The target was the UPF0434 protein GEMMAAP_01625, from bacteria.

Target sequence: MSLAPELLKILVCPKSKAPLEYHAGPPEVLVCRESRLVYKVQDGIPVMLIEEAEPLDDAMYPPAA

Starting nanobody, numbered sequentially along the chain: QVKLQESGGGLVQPGGSLRLSCASSVPVSSIDLMGWYRQAPGKQRELVAGIYRDGSTFYADSVKGRFTISRDDAKNTVFLQMNSLTTEDTAVYYCNAYRIIDYMLYHYWGQGTQVTVSS

Backbone model:
Amino acid sequence: MSLAPELLKILVCPKSKAPLEYHAGPPEVLVCRESRLVYKVQDGIPVMLIEEAEPLDDAMYPPAA
Amino acid sequence: QVKLQESGGGLVQPGGSLRLSCASSVPVSSIDLMGWYRQAPGKQRELVAGIYRDGSTFYADSVKGRFTISRDDAKNTVFLQMNSLTTEDTAVYYCNAYRIIDYMLYHYWGQGTQVTVSS
Repeated sequence: MSLAPELLKILVCPKSKAPLEYHAGPPEVLVCRESRLVYKVQDGIPVMLIEEAEPLDDAMYPPAA
Repeated sequence: QVKLQESGGGLVQPGGSLRLSCASSVPVSSIDLMGWYRQAPGKQRELVAGIYRDGSTFYADSVKGRFTISRDDAKNTVFLQMNSLTTEDTAVYYCNAYRIIDYMLYHYWGQGTQVTVSS
């Protein structure tokens, strides 16, 4: 099950409170450009824990053109 | 833990109406997004309608104009008014809720209520 699109309106980065950018994957993730963190999504449920987030790698998740 | 209990399903003739209820074990005003999904036999579960904490609503195209979602904070209940029903509305209807607590998303489903539209 993937993330419901309607959730993007109410989800924010726990560190920066900024909006999140969704990537369907694989892997399914939410990217915070402000905090430079990547949160994994497991079966449509984001894991919104700063200590489990990965650093943002622009080569992997380039900004939109 | 949020518990959701649907009611109001049943058998109805085409053109008829039903009102589904979803009672919540917590204040519905504390829920960030509540809504309804449905699943017909052999089909994927699909969105029907939703209501955000701020009261704004959204609907699947297939139900716009016929279905209305609403919330009664005093009763801790979300309703789905279904009018002009057709056989294509036959499905199990599931209430769901999303809550954000300390930025964590929690997701809850009810057990479902059967709606059958048939002559």

All structures and binding outcomes here were predicted, not measured.

## Candidate 1

The binder received three replacements: Leu33 to Tyr, Tyr52 to Leu and Tyr59 to Thr. Leu33 had grazed target Glu6, Leu7 and Ile10. Tyr52 had hydrogen-bonded to the target's Glu6 backbone and rested against Lys9 and Ile10, while Tyr59 had no lasting contact. This binder was predicted to stick less well than the parent sequence, which was kept. No reliable pose emerged to explain why.

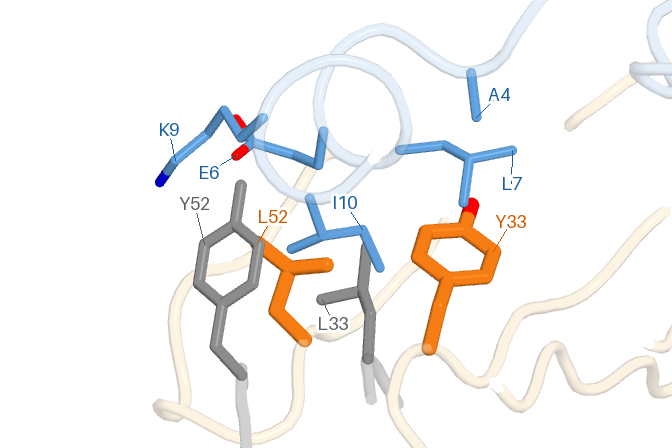
Tyr52 to Leu and Leu33 to Tyr near target Glu6, Leu7 and Ile10, with old side chains gray, new ones orange and target residues blue. In every panel, a dashed line is a polar contact in that particular model; a bond that most other predictions lack is treated as absent in the text.

## Candidate 2

The binder's replacements were Asp32 to Leu, Tyr98 to Met and Leu105 to Tyr. Asp32 had brushed target Ile10, Tyr98 had touched Leu7, and Leu105 had nestled among Leu7, Leu11 and Pro46. Predicted affinity fell sharply, with no dependable pose. Tyr105 may have crowded that hydrophobic patch, but it was never tested alone.

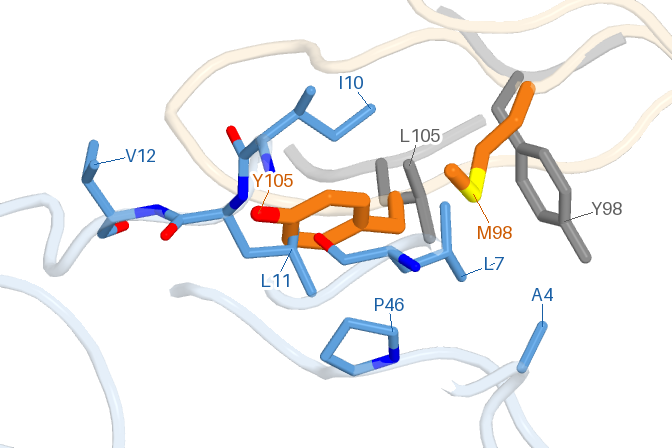
Leu105 to Tyr and Tyr98 to Met, overlaid on the earlier pose near target Leu7, Leu11 and Pro46.

## Candidate 3

Binder Tyr59 to Thr, in CDR2, changed a residue with no steady hold on the target. The modelled binder became tighter and took over as the parent sequence. Thr59 made no steady contact either, but binder Tyr37 and Arg45 reached target Met1, and binder Leu105 gained a backbone-to-backbone hydrogen bond with target Met48. The benefit was presumably indirect.

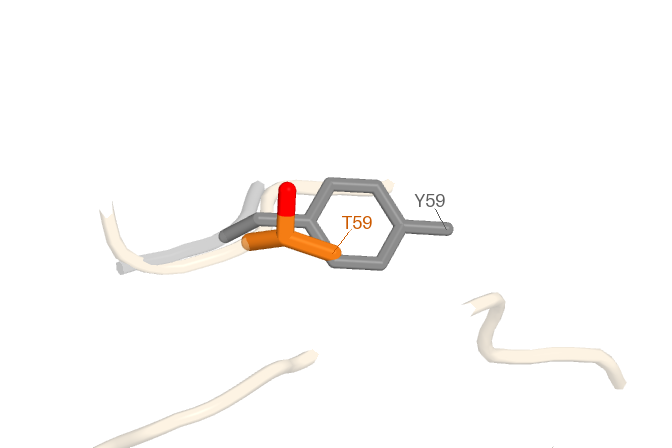
Tyr59 to Thr, with the old binder overlaid on the new pose and no target residue close enough to draw.

## Candidate 4

The binder took Thr59 to Tyr, Tyr98 to Ala and Ile101 to Ala. Of the old residues, only Tyr98 had consistently touched the target, at Leu7. The combination seemed to strongly disfavor complex formation in the prediction, and no trustworthy pose remained. Undoing Thr59 probably contributed, though the effects could not be separated.

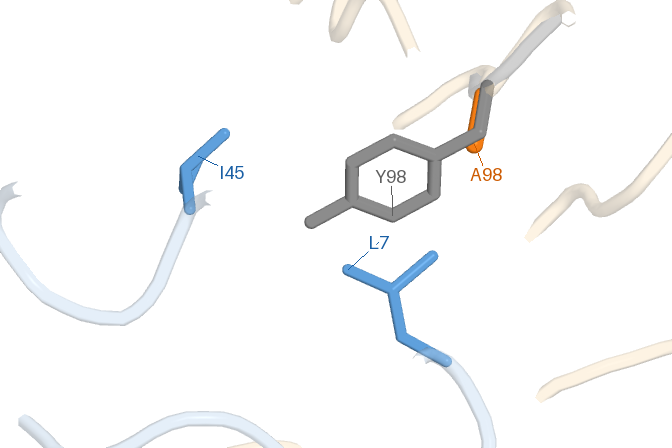
Tyr98 to Ala, overlaid on the earlier pose near target Leu7 and Ile45.

## Candidate 5

Binder Tyr52 to Leu removed a ring that lay against target Glu6, Lys9 and Ile10 and hydrogen-bonded to the Glu6 backbone. This binder was expected to stick less well than the parent sequence. Leu52 retained only target Ile10. Binder Ile100 and Trp109 gained contacts, but Met104 lost target Pro14 and Met48, and Leu105 lost its backbone bond. In this background, the smaller side chain apparently unsettled CDR3 too.

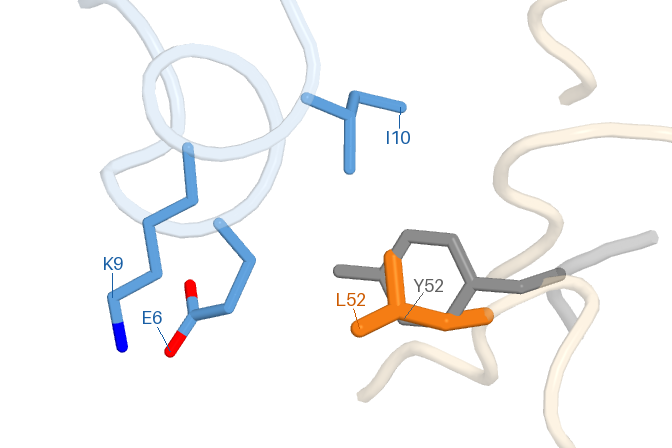
Tyr52 to Leu beside target Glu6, Lys9 and Ile10.

## Candidate 6

Binder Leu33 to Ser altered a CDR1 residue that leaned on target Leu7. Computed affinity dropped steeply, and the binder found no convincing pose. Small, polar serine probably could not cover this hydrophobic part of the target's helix.

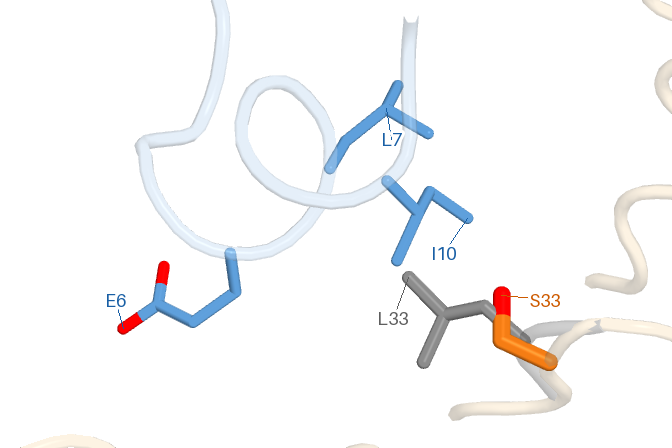
Leu33 to Ser, overlaid on the earlier pose near target Glu6, Leu7 and Ile10.

## Candidate 7

The binder's replacements were Tyr52 to Phe, Tyr106 to Gly and His107 to Met. Tyr52 had engaged target Glu6, Lys9 and Ile10, Tyr106 had touched Leu49, and His107 had touched Ile45. The binder became much weaker in the prediction, without a reliable pose. Losing the Tyr52 hydroxyl or either CDR3 ring could have been responsible.

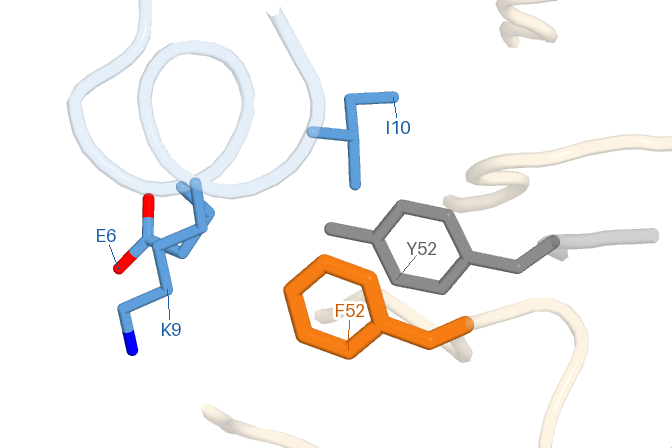
Tyr52 to Phe beside target Glu6, Lys9 and Ile10.

## Candidate 8

The binder received Asp32 to Thr, Tyr98 to Gly and Ile100 to Phe. Asp32 had skimmed target Ile10, Tyr98 had met Leu7, and Ile100 had sat against Ile10. Relative to the parent sequence, these replacements heavily disfavored the modelled complex, leaving its pose uncertain. Glycine may have loosened CDR3, or phenylalanine may have crowded the target's helix.

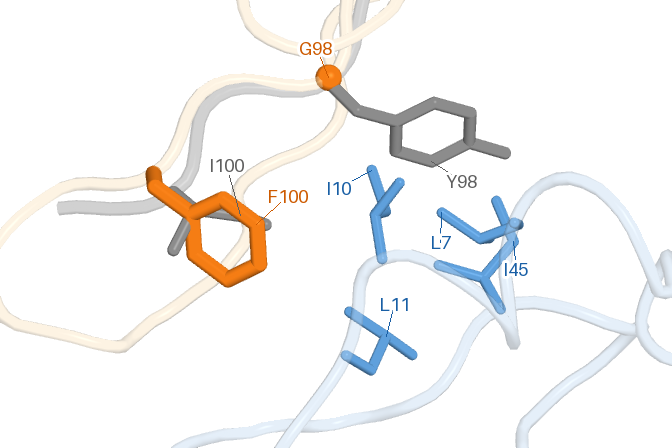
Ile100 to Phe and Tyr98 to Gly, overlaid on the earlier pose near target Leu7 and Ile10.

## Candidate 9

Binder Phe58 to Arg exchanged a CDR2 ring that rested on target Glu6. This binder was predicted to stick far less well, and no credible pose was found. Although arginine can pair with glutamate, the site probably needed the ring's flat, nonpolar face more.

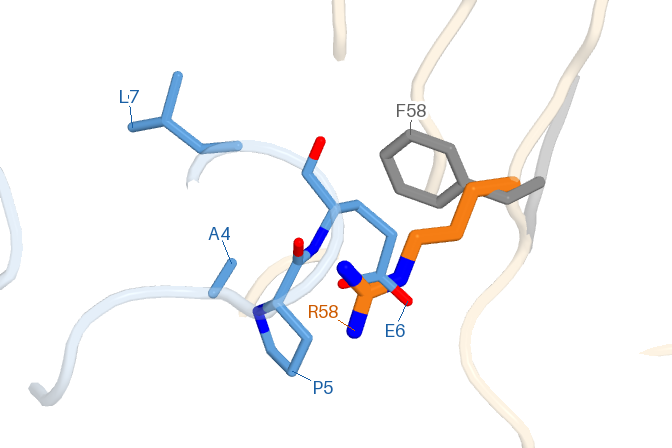
Phe58 to Arg, overlaid on the earlier pose near target Ala4, Pro5 and Glu6.

## Candidate 10

The binder combined Leu33 to Tyr, Tyr52 to Leu and Tyr98 to Ala. Leu33 and Tyr98 had both touched target Leu7, while Tyr52 had held Glu6, Lys9 and Ile10. Predicted affinity rose, and this became the parent sequence.

Tyr33 covered target Leu7, Leu52 met Glu6 and Ile10 without the hydrogen bond, and Ala98 made no steady contact. Binder Leu47 and Phe58 gained target Ala4, and binder Tyr37 gained target Ile45. The binder's Tyr37 and Arg45 let go of target Met1, and its Met104 released target Met48.

This sequence differed from candidate 1 only by Ala98, so that replacement mattered here. Tyr33 and Tyr98 may have competed for room around target Leu7, with alanine relieving the crowding.

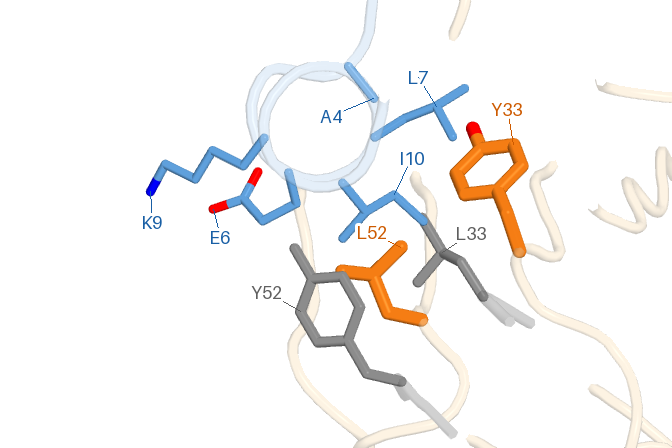
Tyr52 to Leu and Leu33 to Tyr near target Glu6, Leu7 and Ile10.

## Candidate 11

Binder Leu52 to Lys changed a residue lying against target Glu6 and Ile10. The modelled binder became much weaker. Lys52 kept those contacts and even formed a salt bridge with target Glu6. That pairing perhaps failed to repay the cost of placing a positive charge near the target's hydrophobic Ile10 and like-charged Lys9.

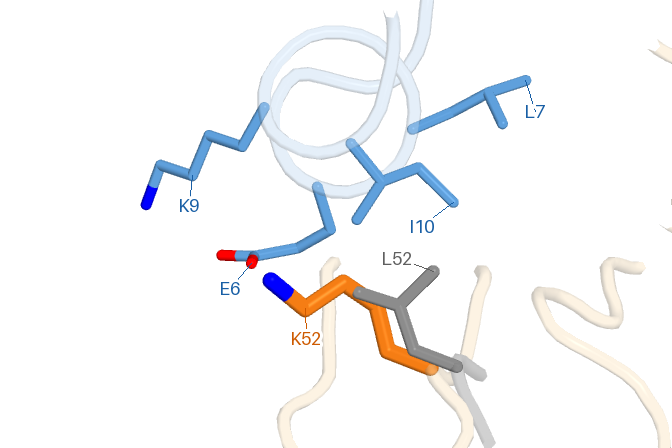
Leu52 to Lys beside target Glu6, Lys9 and Ile10.

## Candidate 12

Binder Tyr33 to His swapped the ring covering target Leu7. The replacement seemed to disfavor complex formation in the prediction. His33 still touched target Leu7 and added packing and a hydrogen bond with Glu6. Its smaller, more polar ring probably made a poorer partner for leucine despite the extra bond.

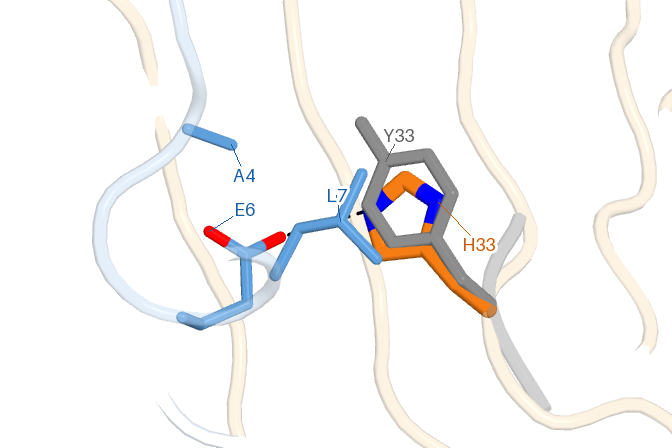
Tyr33 to His beside target Glu6 and Leu7.

## Candidate 13

Binder Thr57 to Tyr enlarged a CDR2 residue that only grazed target Glu6. This binder was expected to stick about as well as the parent sequence, which was retained. Tyr57 remained just as peripheral, so its ring likely had little to bury itself against.

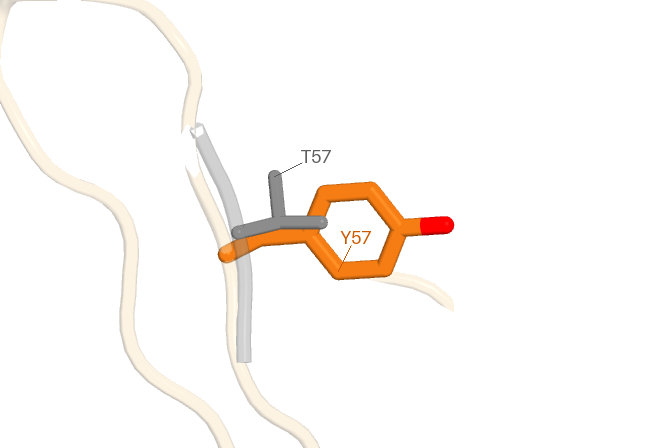
Thr57 to Tyr, with no target residue close enough to draw.

## Candidate 14

Binder Tyr103 to Leu altered a CDR3 residue set against target Val12, Pro14 and Lys17. Computed affinity went down. Leu103 touched the same residues, so the contacts alone did not explain the decline. A broad aromatic face may have fitted better against proline and the lysine's hydrocarbon stem.

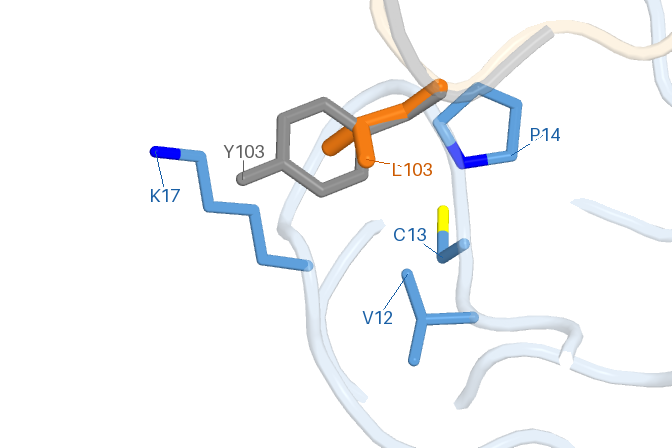
Tyr103 to Leu beside target Val12, Pro14 and Lys17.

## Candidate 15

Binder Tyr33 to Leu restored the starting residue where tyrosine had covered target Leu7. The binder became far weaker in the prediction. Leu33 still reached target Leu7, but binder Leu47 lost target Ala4 and binder Phe58 lost target Pro5. With Leu52 and Ala98 present, the large ring was apparently needed to seat the start of the target's helix.

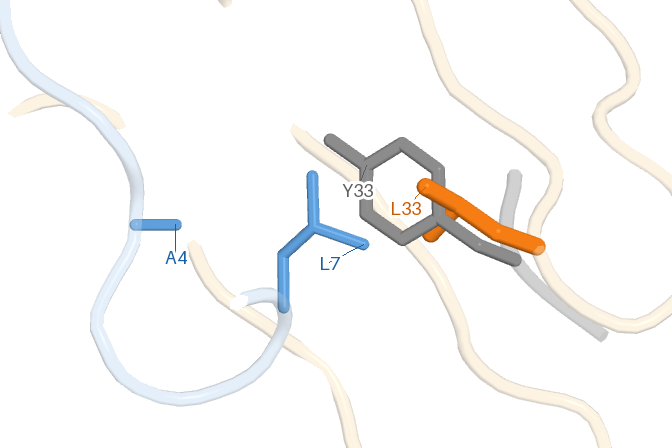
Tyr33 to Leu beside target Ala4 and Leu7.

## Candidate 16

The binder took Tyr33 to Leu, Arg99 to Ser and His107 to Phe. Tyr33 had touched target Leu7, and Arg99 had no lasting contact. His107 had rested on target Ile45 and hydrogen-bonded to the Pro46 backbone. Together the replacements strongly disfavored the modelled complex, and no reliable pose emerged. Leu33 alone had been costly, so the other two could not be judged, although phenylalanine cannot make histidine's hydrogen bond.

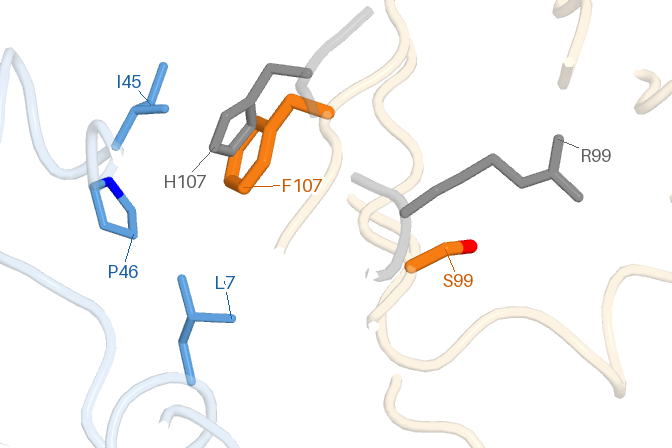
His107 to Phe and Arg99 to Ser near target Leu7, Ile45 and Pro46.

## What the predictions favored

Candidate 10 was the best design, carrying Leu33 to Tyr, Tyr52 to Leu, Tyr59 to Thr and Tyr98 to Ala. It was predicted to bind far better than the starting nanobody, with moderate confidence in its interface.

Final sequence: QVKLQESGGGLVQPGGSLRLSCASSVPVSSIDYMGWYRQAPGKQRELVAGILRDGSTFTADSVKGRFTISRDDAKNTVFLQMNSLTTEDTAVYYCNAARIIDYMLYHYWGQGTQVTVSS

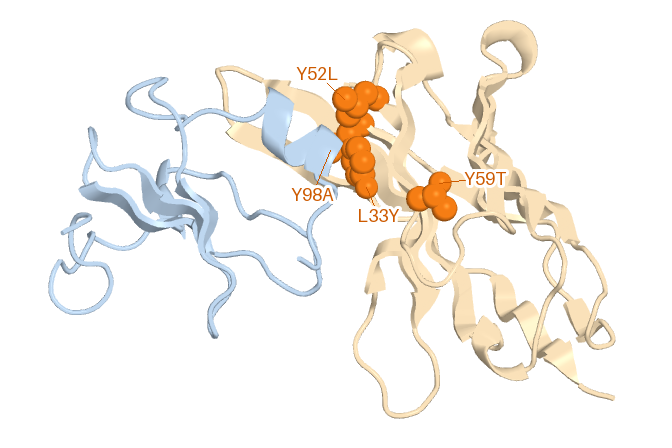
The whole final complex, with the target pale blue, the binder pale orange and side chains that differ from the start as orange spheres.

The predictions favored largely nonpolar coverage of the target's first helix. Binder position 33 did best with tyrosine against target Leu7, paired with a small alanine at 98. Leucine at 52 served against target Glu6 and Ile10 in that combination, though it hurt alone. Aromatic rings were preferred at 58, by target Ala4 and Pro5, and at 103, by target Val12, Pro14 and Lys17. Away from the contacts, threonine helped at 59, while 57 tolerated a larger residue.

CDR3 carried much of the remaining interface, although these residues were not tested singly. Binder Ile100, Met104, Leu105 and Tyr106 supplied hydrophobic surface against target Ile10, Leu11, Pro14 and Met48 through Ile50. Binder Leu105 and His107 hydrogen-bonded to the target backbone, and framework Tyr37 and Trp109 flanked target Ile45.

The predictions argued against positive charges at binder positions 52 and 58, and against smaller side chains at 33 and 103. Above all, they disfavored giving up hydrophobic packing for a polar bond to target Glu6.